# Mutating a nanobody against a glycerophosphodiester phosphodiesterase

The target is a glycerophosphodiester phosphodiesterase family protein from Actinomycetes.

Target sequence: NAAAINDPMIGALMVGATIVSPRYQLVTGKPYADHAHSLGLRVIPWTVDDAAAMREQIADGVDGIITDYPTLLRGVLAELGMPLPFAYHRN

Starting nanobody, numbered sequentially: QVQLVESGGGLVQPGGSLRLSCAASGSYFSINSHGWYRQAPGKQRELVAHISFDGTTKYADSVKGRFTISRDNAKNTVYLQMNSLKPEDTAVYYCNEDSRGVVPLVPDLPLEYNSWGQGTQVTVSS

Here is the predicted structure of the unmutated complex.
């Protein structure tokens, strides 16, 4: 339906997903993630490639970030005093 | 644990068509990128087609215009439509799922870097 086409959360719920992956611009404040969490959804926006946007998304309570620059994000997490997640290291 | 199961391979005459399917389980399919790779006997595994989480596609020069990668997030399945098949396309075709672009911010988001299926044989011969 039209609501599912325009709302990634409704779309995720309709297919039984446990993650919503919106364009990061749709995550405009903490209420977005709070609402997703109340529905049992994790929020992982894309594609967040600059540090200012990363800080905003983190402050808004997202559960992960899709980025072309994971090293930049790890630097942002370190500056914020946040735990650094497990690094990818496959040789 | 991520599992990728390929199907749709077989024996086909030159000029024929096949559609490969790769069903994924145990992963967060829609946030990952997917690829089809192939390996002929005595050769290294090579990329055939790739589709990013956002739908952007990329193809090896040798298959452009003949092969199409697609996926269905509702079915957790990635496809490879192979048209105008040539004997050179004979290989075992492998499905790949990659979480490399995803950085978790919570500890209970399991990620598996670079998962592979068992492969499906495609043979193009008259």
């Amino acid at each position: 339906n039209a609501a599912a086409i325009n709302d990634p959360m409704i779309g995720a719920l309709m297919v039984g997903a446990t993650i919503v992956s919106p364009r990061y611009q749709l995550v405009t404040g903490k209420p977005y993630a709070d609402h997703a969490h109340s529905l049992g959804l994790r929020v992982i926006p894309w594609t967040v490639d600059d540090a200012a946007a990363m800080r905003e998304q983190i402050a808004d309570g997202v559960d992960g970030i899709i980025t072309d620059y994971p090293t930049l994000l790890r630097g942002v997490l370190a500056e914020l005093g946040m735990p650094l997640p497990f690094a990818y290291h496959r040789n | 644990q991520v599992q990728l199961v390929e199907s749709g391979g077989g024996l086909v005459q030159p000029g024929g068509s096949l559609r490969l399917s790769c069903a994924a389980s145990g992963s967060y399919f829609s946030i990952n990128s997917h690829g089809w790779y192939r390996q002929a006997p005595g050769k290294q595994r090579e990329l055939v087609a790739h589709i990013s989480f956002d739908g952007t596609t990329k193809y090896a020069d040798s298959v452009k215009g003949r092969f199409t990668i697609s996926r269905d997030n509702a079915k957790n399945t990635v496809y490879l439509q192979m048209n105008s098949l040539k004997p050179e396309d004979t290989a075992v075709y492998y499905c790949n799922e990659d979480s490399r672009g995803v950085v978790p911010l919570v500890p209970d988001l399991p990620l598996e870097y670079n998962s592979w299926g068992q492969g499906t044989q495609v043979t193009v011969s008259s």

The structures and binding effects described here, however plausible, are computed predictions rather than measurements.

## The CDR3 backbone and its CDR1 neighbours

The first variant changes the nanobody's isoleucine 31 to serine and glycine 101 to valine. Ile31 rests against target Ile19 and Ile66, while Gly101 shares a backbone hydrogen bond with target Thr67. The predicted effect is negative. No reliable complex emerges, so lost hydrophobic contact and crowding at 101 are only possibilities. The starting design remains the parent, the design that is mutated until a variant improves on it.

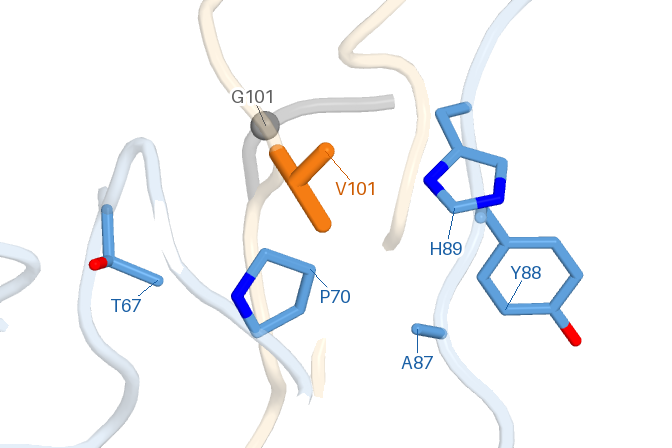
Glycine 101 to valine near target Thr67 and Tyr88, with the old residue gray, the new one orange and the target blue. Only one of the repeated predictions is pictured each time, with dashes for its possible hydrogen bonds; only those that persist from model to model count as bonds in the text.

Next come serine 99 to alanine and valine 103 to isoleucine. Ser99 has no stable partner; Val103 bonds to the backbone of target Ile65 and touches Leu73. The pair is predicted to be harmless but no improvement, and is not kept. Ile103 retains both contacts and adds target Pro70 and Pro85, suggesting spare room that there is little benefit in filling.

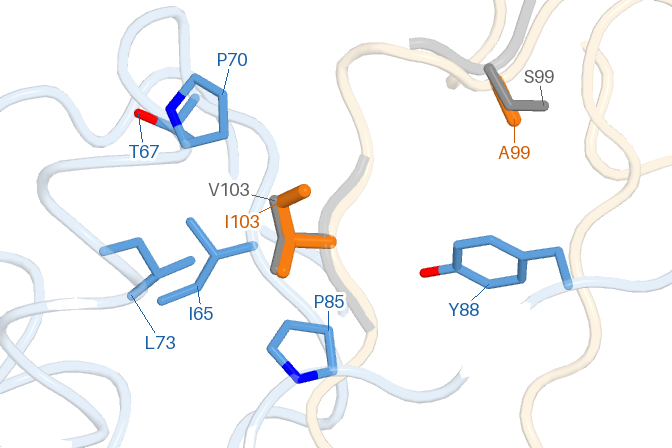
Valine 103 to isoleucine and serine 99 to alanine, with target Ile65, Pro70, Leu73 and Pro85.

Changing serine 99 to glycine alone removes a side chain with no lasting target contact. The predicted effect is neutral, and the parent stays. Gly99 is equally unengaged, and nanobody Ile31 loses target Ile66 at no evident cost.

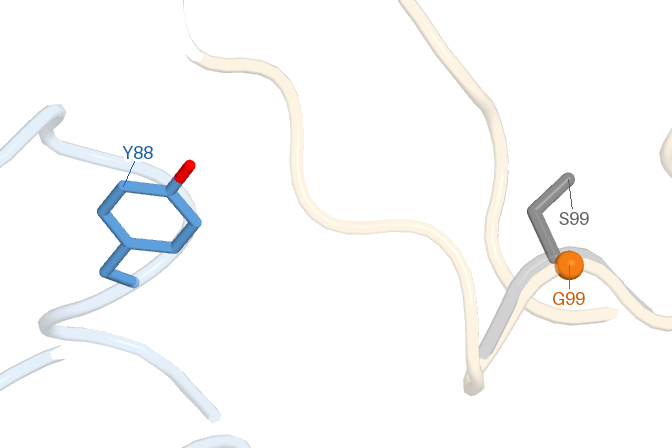
Serine 99 to glycine, with target Tyr88.

Another variant combines isoleucine 31 to leucine with valine 106 to leucine. Ile31 contacts target Ile19 and Ile66, and Val106 lies against target Asp63. This design is predicted to bind much more weakly. It cannot be placed confidently on the target; since both mutations preserve hydrophobicity, shape may matter at one or both sites.

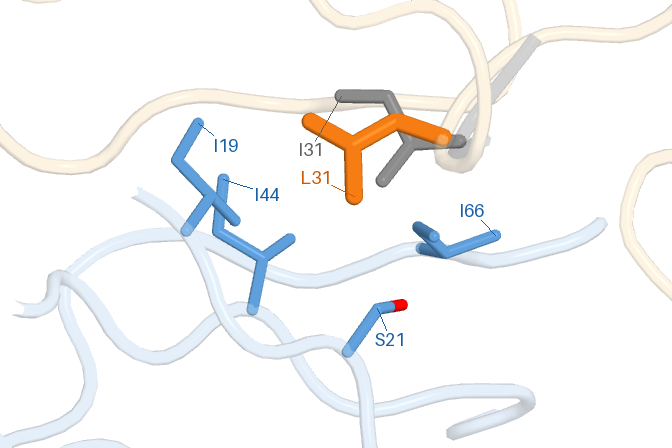
Isoleucine 31 to leucine among target Ile19, Ile44 and Ile66.

Valine 102 to lysine accompanies tyrosine 113 to tryptophan. Val102 touches target Ile66 and hydrogen-bonds through its backbone to target Tyr88, against which nanobody Tyr113 rests. The combination is predicted to be harmful. Its binding geometry is uncertain, though a charge beside a hydrophobic surface or a bulkier ring could be responsible.

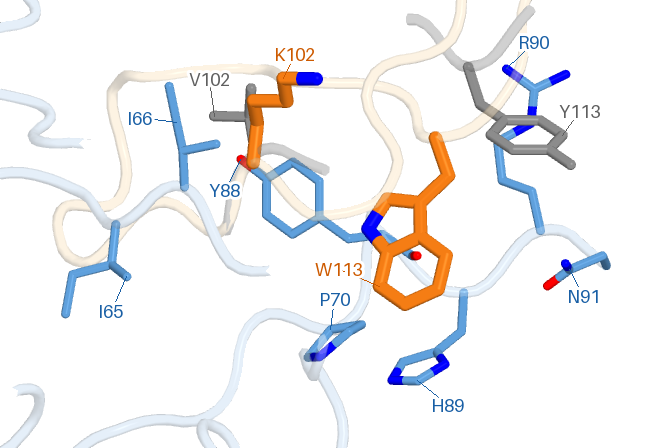
Tyrosine 113 to tryptophan and valine 102 to lysine, with target Ile66 and Tyr88.

The next pair is tyrosine 28 to tryptophan and leucine 105 to valine. Tyr28 covers target Ile19; Leu105 nestles against target Val62 through Ile65 and Leu77, bonding to the Asp63 backbone. Predicted binding is essentially unchanged, and neither mutation is kept. Trp28 adds target Ile44, while Val105 trades target Val62 and Leu77 for Ile58. Nanobody Val106 gains a backbone bond to target Asp63, and nanobody Leu109 reaches target Arg42, so gains and losses may cancel.

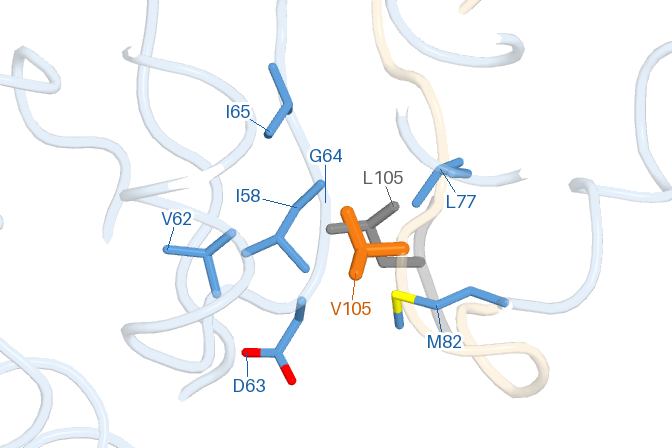
Leucine 105 to valine beside target Ile58, Val62, Asp63 and Leu77.

Valine 103 to leucine and valine 106 to tyrosine replace side chains that meet target Leu73 and Asp63, respectively. The variant is predicted to bind more weakly. No dependable structure shows why, but both variants that enlarge residue 106 lose ground, hinting at limited space.

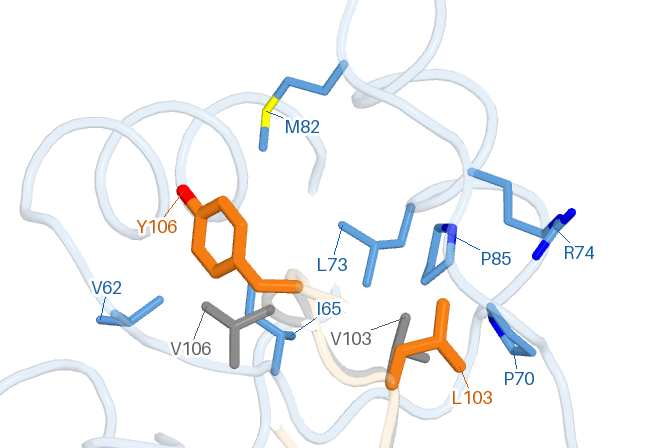
Valine 103 to leucine and valine 106 to tyrosine, with target Val62, Leu73 and Pro85.

## CDR2 and target Trp46

Phenylalanine 53 to arginine is paired with proline 110 to asparagine. Phe53 lies against target Trp46 and Ile66, whereas Pro110, in CDR3, has no stable partner. The predicted effect is positive, and this variant becomes the parent. Arg53 keeps only the Ile66 contact, Asn110 remains unengaged, and nanobody Leu105 loses target Val62. These contacts do not explain the gain, and neither mutation can be credited alone.

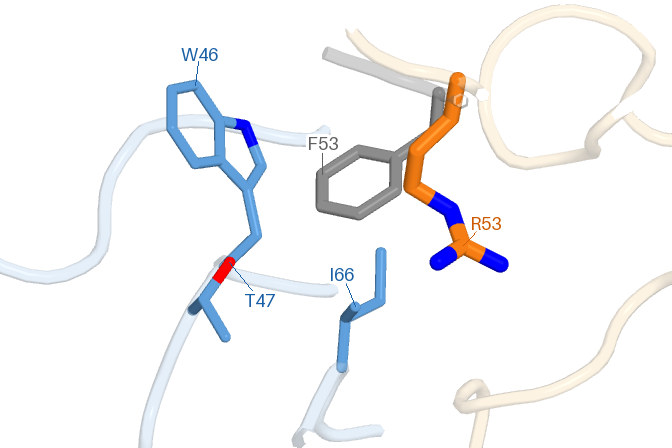
Phenylalanine 53 to arginine beside target Trp46, Thr47 and Ile66.

## The middle of CDR3 and target Arg42

Glycine 101 to asparagine adds a side chain where the nanobody pairs with the backbone of target Thr67. On its own, the mutation is predicted to be harmful. Asn101 preserves that pairing and adds a hydrogen bond to target Asp68, which may not repay the cost of stripping water from polar groups.

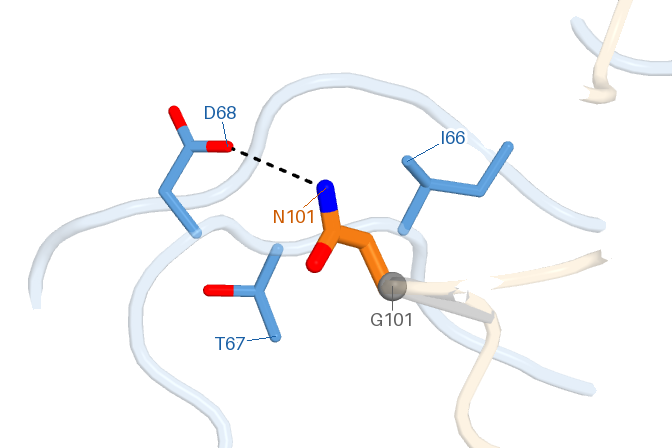
Glycine 101 to asparagine near target Thr67 and Asp68.

Tyrosine 28 to methionine and aspartate 108 to tyrosine alter the CDR1 contact with target Ile19 and the salt bridge to target Arg42. The predicted effect is negative. Met28 still touches Ile19, while Tyr108 leans on Arg42 and hydrogen-bonds to target Asp63. Losing the charge pair is a likely cost, although the missing ring at 28 may contribute.

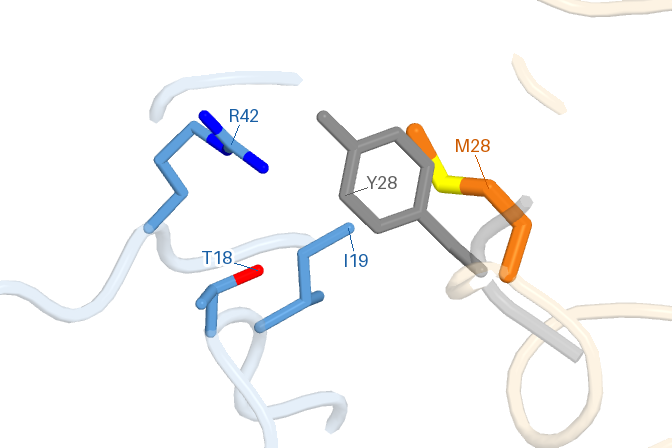
Tyrosine 28 to methionine, with target Thr18, Ile19 and Arg42.

Proline 104 to asparagine changes a residue that only grazes target Asp63, Gly64 and Pro85. Weaker binding is predicted. Asn104 grazes the same residues, and nanobody Leu105 even regains target Val62, so the proline's value may lie in stiffening the loop.

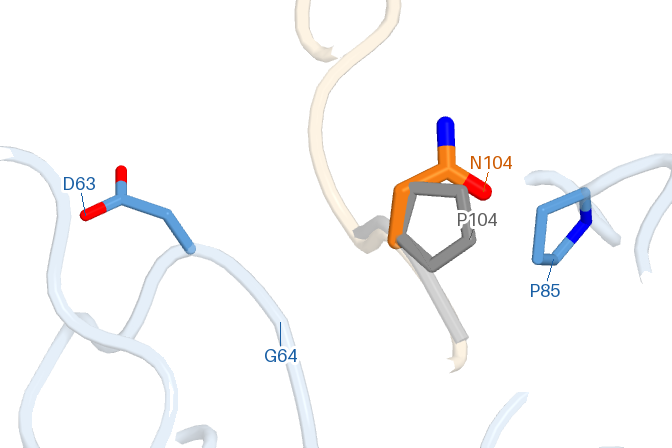
Proline 104 to asparagine near target Asp63, Gly64 and Pro85.

Valine 103 to leucine now joins aspartate 108 to glycine. Val103 engages target Ile65 and Leu73, and Asp108 pairs with target Arg42. Together the mutations are predicted to be harmful. Leu103 adds target Pro70, Arg74 and Pro85, but Gly108 scarcely reaches Arg42. The lost salt bridge may outweigh the extra packing, or leucine may itself fit poorly.

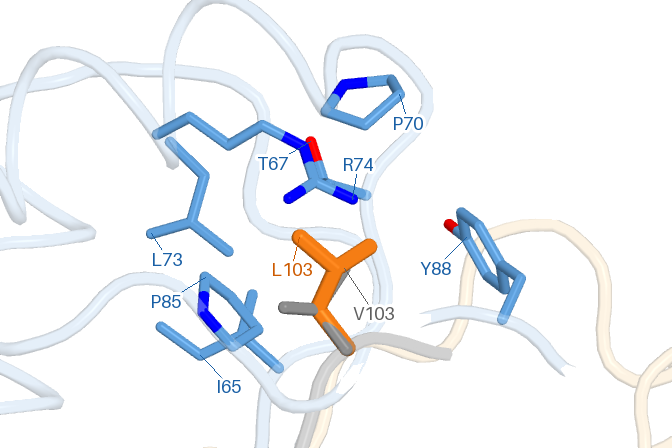
Valine 103 to leucine among target Pro70, Leu73, Arg74 and Pro85.

## The far end of CDR3 and the flanking loops

Glycine 101 to asparagine returns alongside glutamate 112 to glycine. Gly101 bonds to target Thr67, while Glu112 makes no persistent contact. This variant is predicted to bind more tightly and becomes the parent. Asn101 keeps the backbone bond without engaging target Asp68, and Gly112 brushes target Tyr88. Nanobody Arg53 gains target Trp46, and nanobody Leu105 recovers target Val62. Because Asn101 alone is unfavorable, Gly112 makes the difference here, perhaps by removing a charge or letting the loop settle.

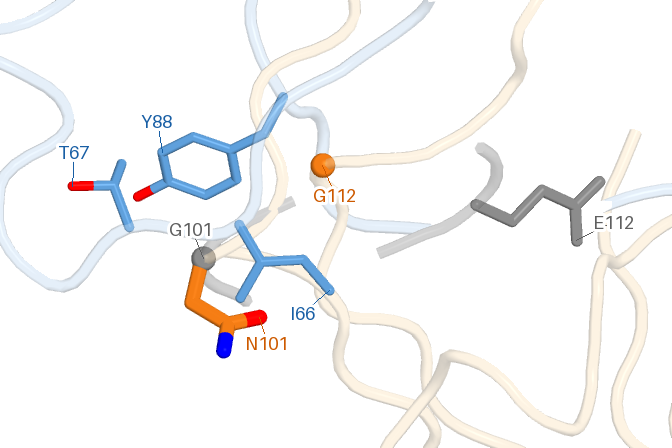
Glycine 101 to asparagine and glutamate 112 to glycine, with target Thr67 and Tyr88.

Tyrosine 28 to lysine and tyrosine 113 to leucine replace one ring resting on target Ile19 and another skimming target Tyr88. The predicted effect is strongly negative. No convincing complex forms in the model; lysine may suit the hydrophobic Ile19 poorly, but either mutation could be responsible.

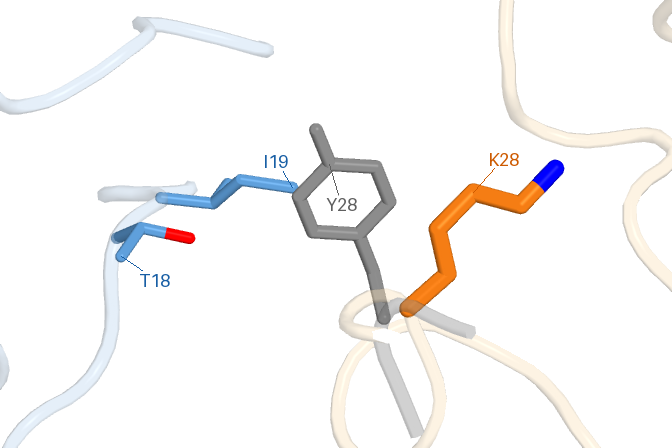
Tyrosine 28 to lysine, overlaid on the parent's pose, beside target Thr18 and Ile19.

Leucine 111 to glutamate comes with glycine 112 to arginine. Leu111 lightly touches target Ile19 and Ile44, as Gly112 does target Tyr88. The pair is predicted to be very harmful. Glu111 now just reaches target His89, Arg112 finds no stable partner, and nanobody Asn101 adds hydrogen bonds to target Thr67 and Asp68. The new charges or the loss of glycine may rearrange the loop.

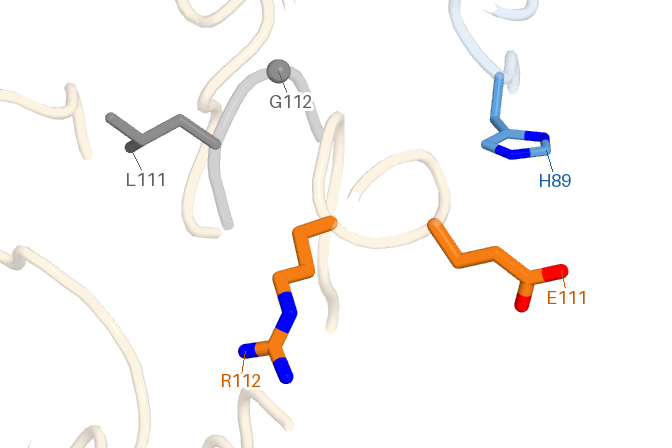
Glycine 112 to arginine and leucine 111 to glutamate near target His89, with the parent overlaid on the new pose.

Arginine 53 to phenylalanine and glycine 112 to proline alter a contact with target Trp46 and a faint one with target Tyr88. The variant is predicted to bind far more weakly. Phe53 meets target Trp46 and Ile66, as it originally did, and Pro112 holds no contact. Proline may restrict the loop, though losing arginine could also matter.

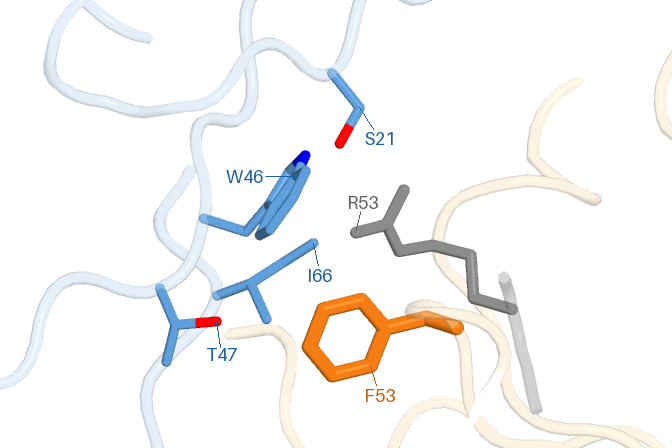
Arginine 53 to phenylalanine beside target Trp46 and Ile66.

Arginine 53 to glutamate is combined with asparagine 114 to arginine. Arg53 lies on target Trp46, while Asn114 skims target Tyr88, Arg90 and Asn91. A large negative effect is predicted. Glu53 only brushes target Ile66, and Arg114 grazes target Arg90. An aromatic face generally prefers a cation to an anion, and neighbouring arginines can repel, so both mutations are suspect.

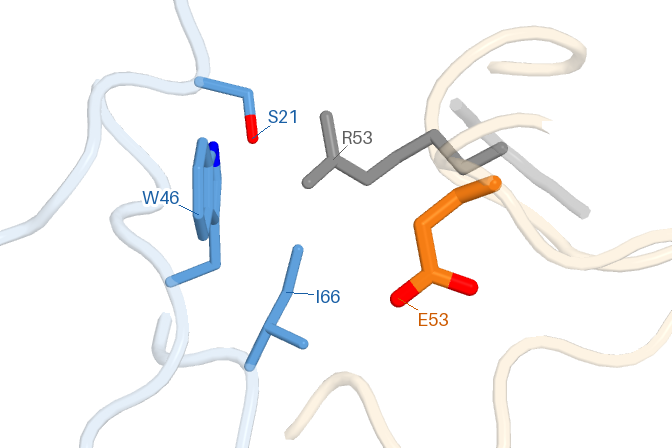
Arginine 53 to glutamate, with target Ser21, Trp46 and Ile66.

Leucine 111 to valine shortens a side chain in marginal contact with target Ile19 and Ile44. The mutation is predicted to be helpful and is kept. Val111 has no steady partner, and nanobody Leu109 loses a contact with target Asp63. The contacts offer no explanation; the smaller, branched residue may favor a suitable loop shape.

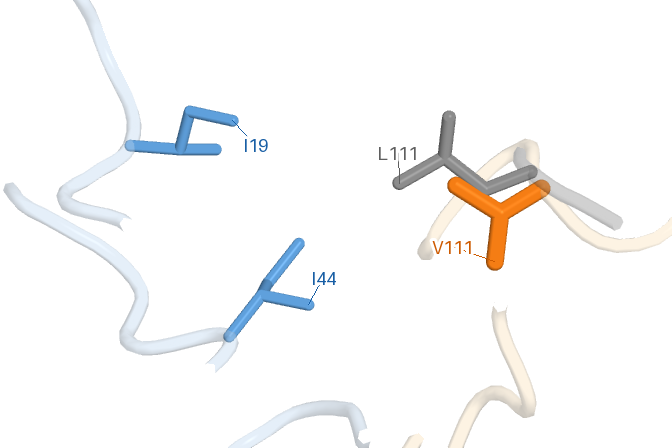
Leucine 111 to valine, with target Ile19 and Ile44.

## The whole interface

This last variant is the best overall, carrying Arg53, Asn101, Asn110, Val111 and Gly112. It is predicted to bind much more tightly than the starting nanobody, with a confidently modelled interface.

Final sequence: QVQLVESGGGLVQPGGSLRLSCAASGSYFSINSHGWYRQAPGKQRELVAHISRDGTTKYADSVKGRFTISRDNAKNTVYLQMNSLKPEDTAVYYCNEDSRNVVPLVPDLNVGYNSWGQGTQVTVSS

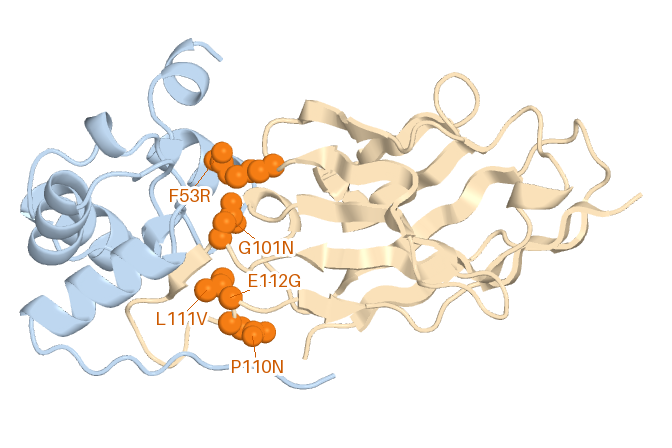
The final complex, with the target pale blue, the nanobody pale orange and the mutated side chains as orange spheres.

The predictions favor a CDR3 whose backbone pairs with target Thr67, Ile65 and Asp63 through positions 101, 103 and 105. Aliphatic side chains at 102, 103, 105, 106 and 109 pack around this pairing, with proline at 104 and aspartate at 108 opposite target Arg42. In CDR1, an aromatic residue at 28 and isoleucine at 31 suit the hydrophobic surface around target Ile19. In CDR2, the best designs place arginine at 53 against target Trp46 and Ile66, although it is never tested alone.

Away from firm contacts, the predictions favor valine at 111 and, alongside Asn101, glycine at 112. They disfavor replacing Pro104 and, on the evidence of paired mutations, enlarging Val106, removing Asp108, making 53 acidic, or putting charges at 28, 102 or 111. Extra contacts alone do not reliably improve predicted binding.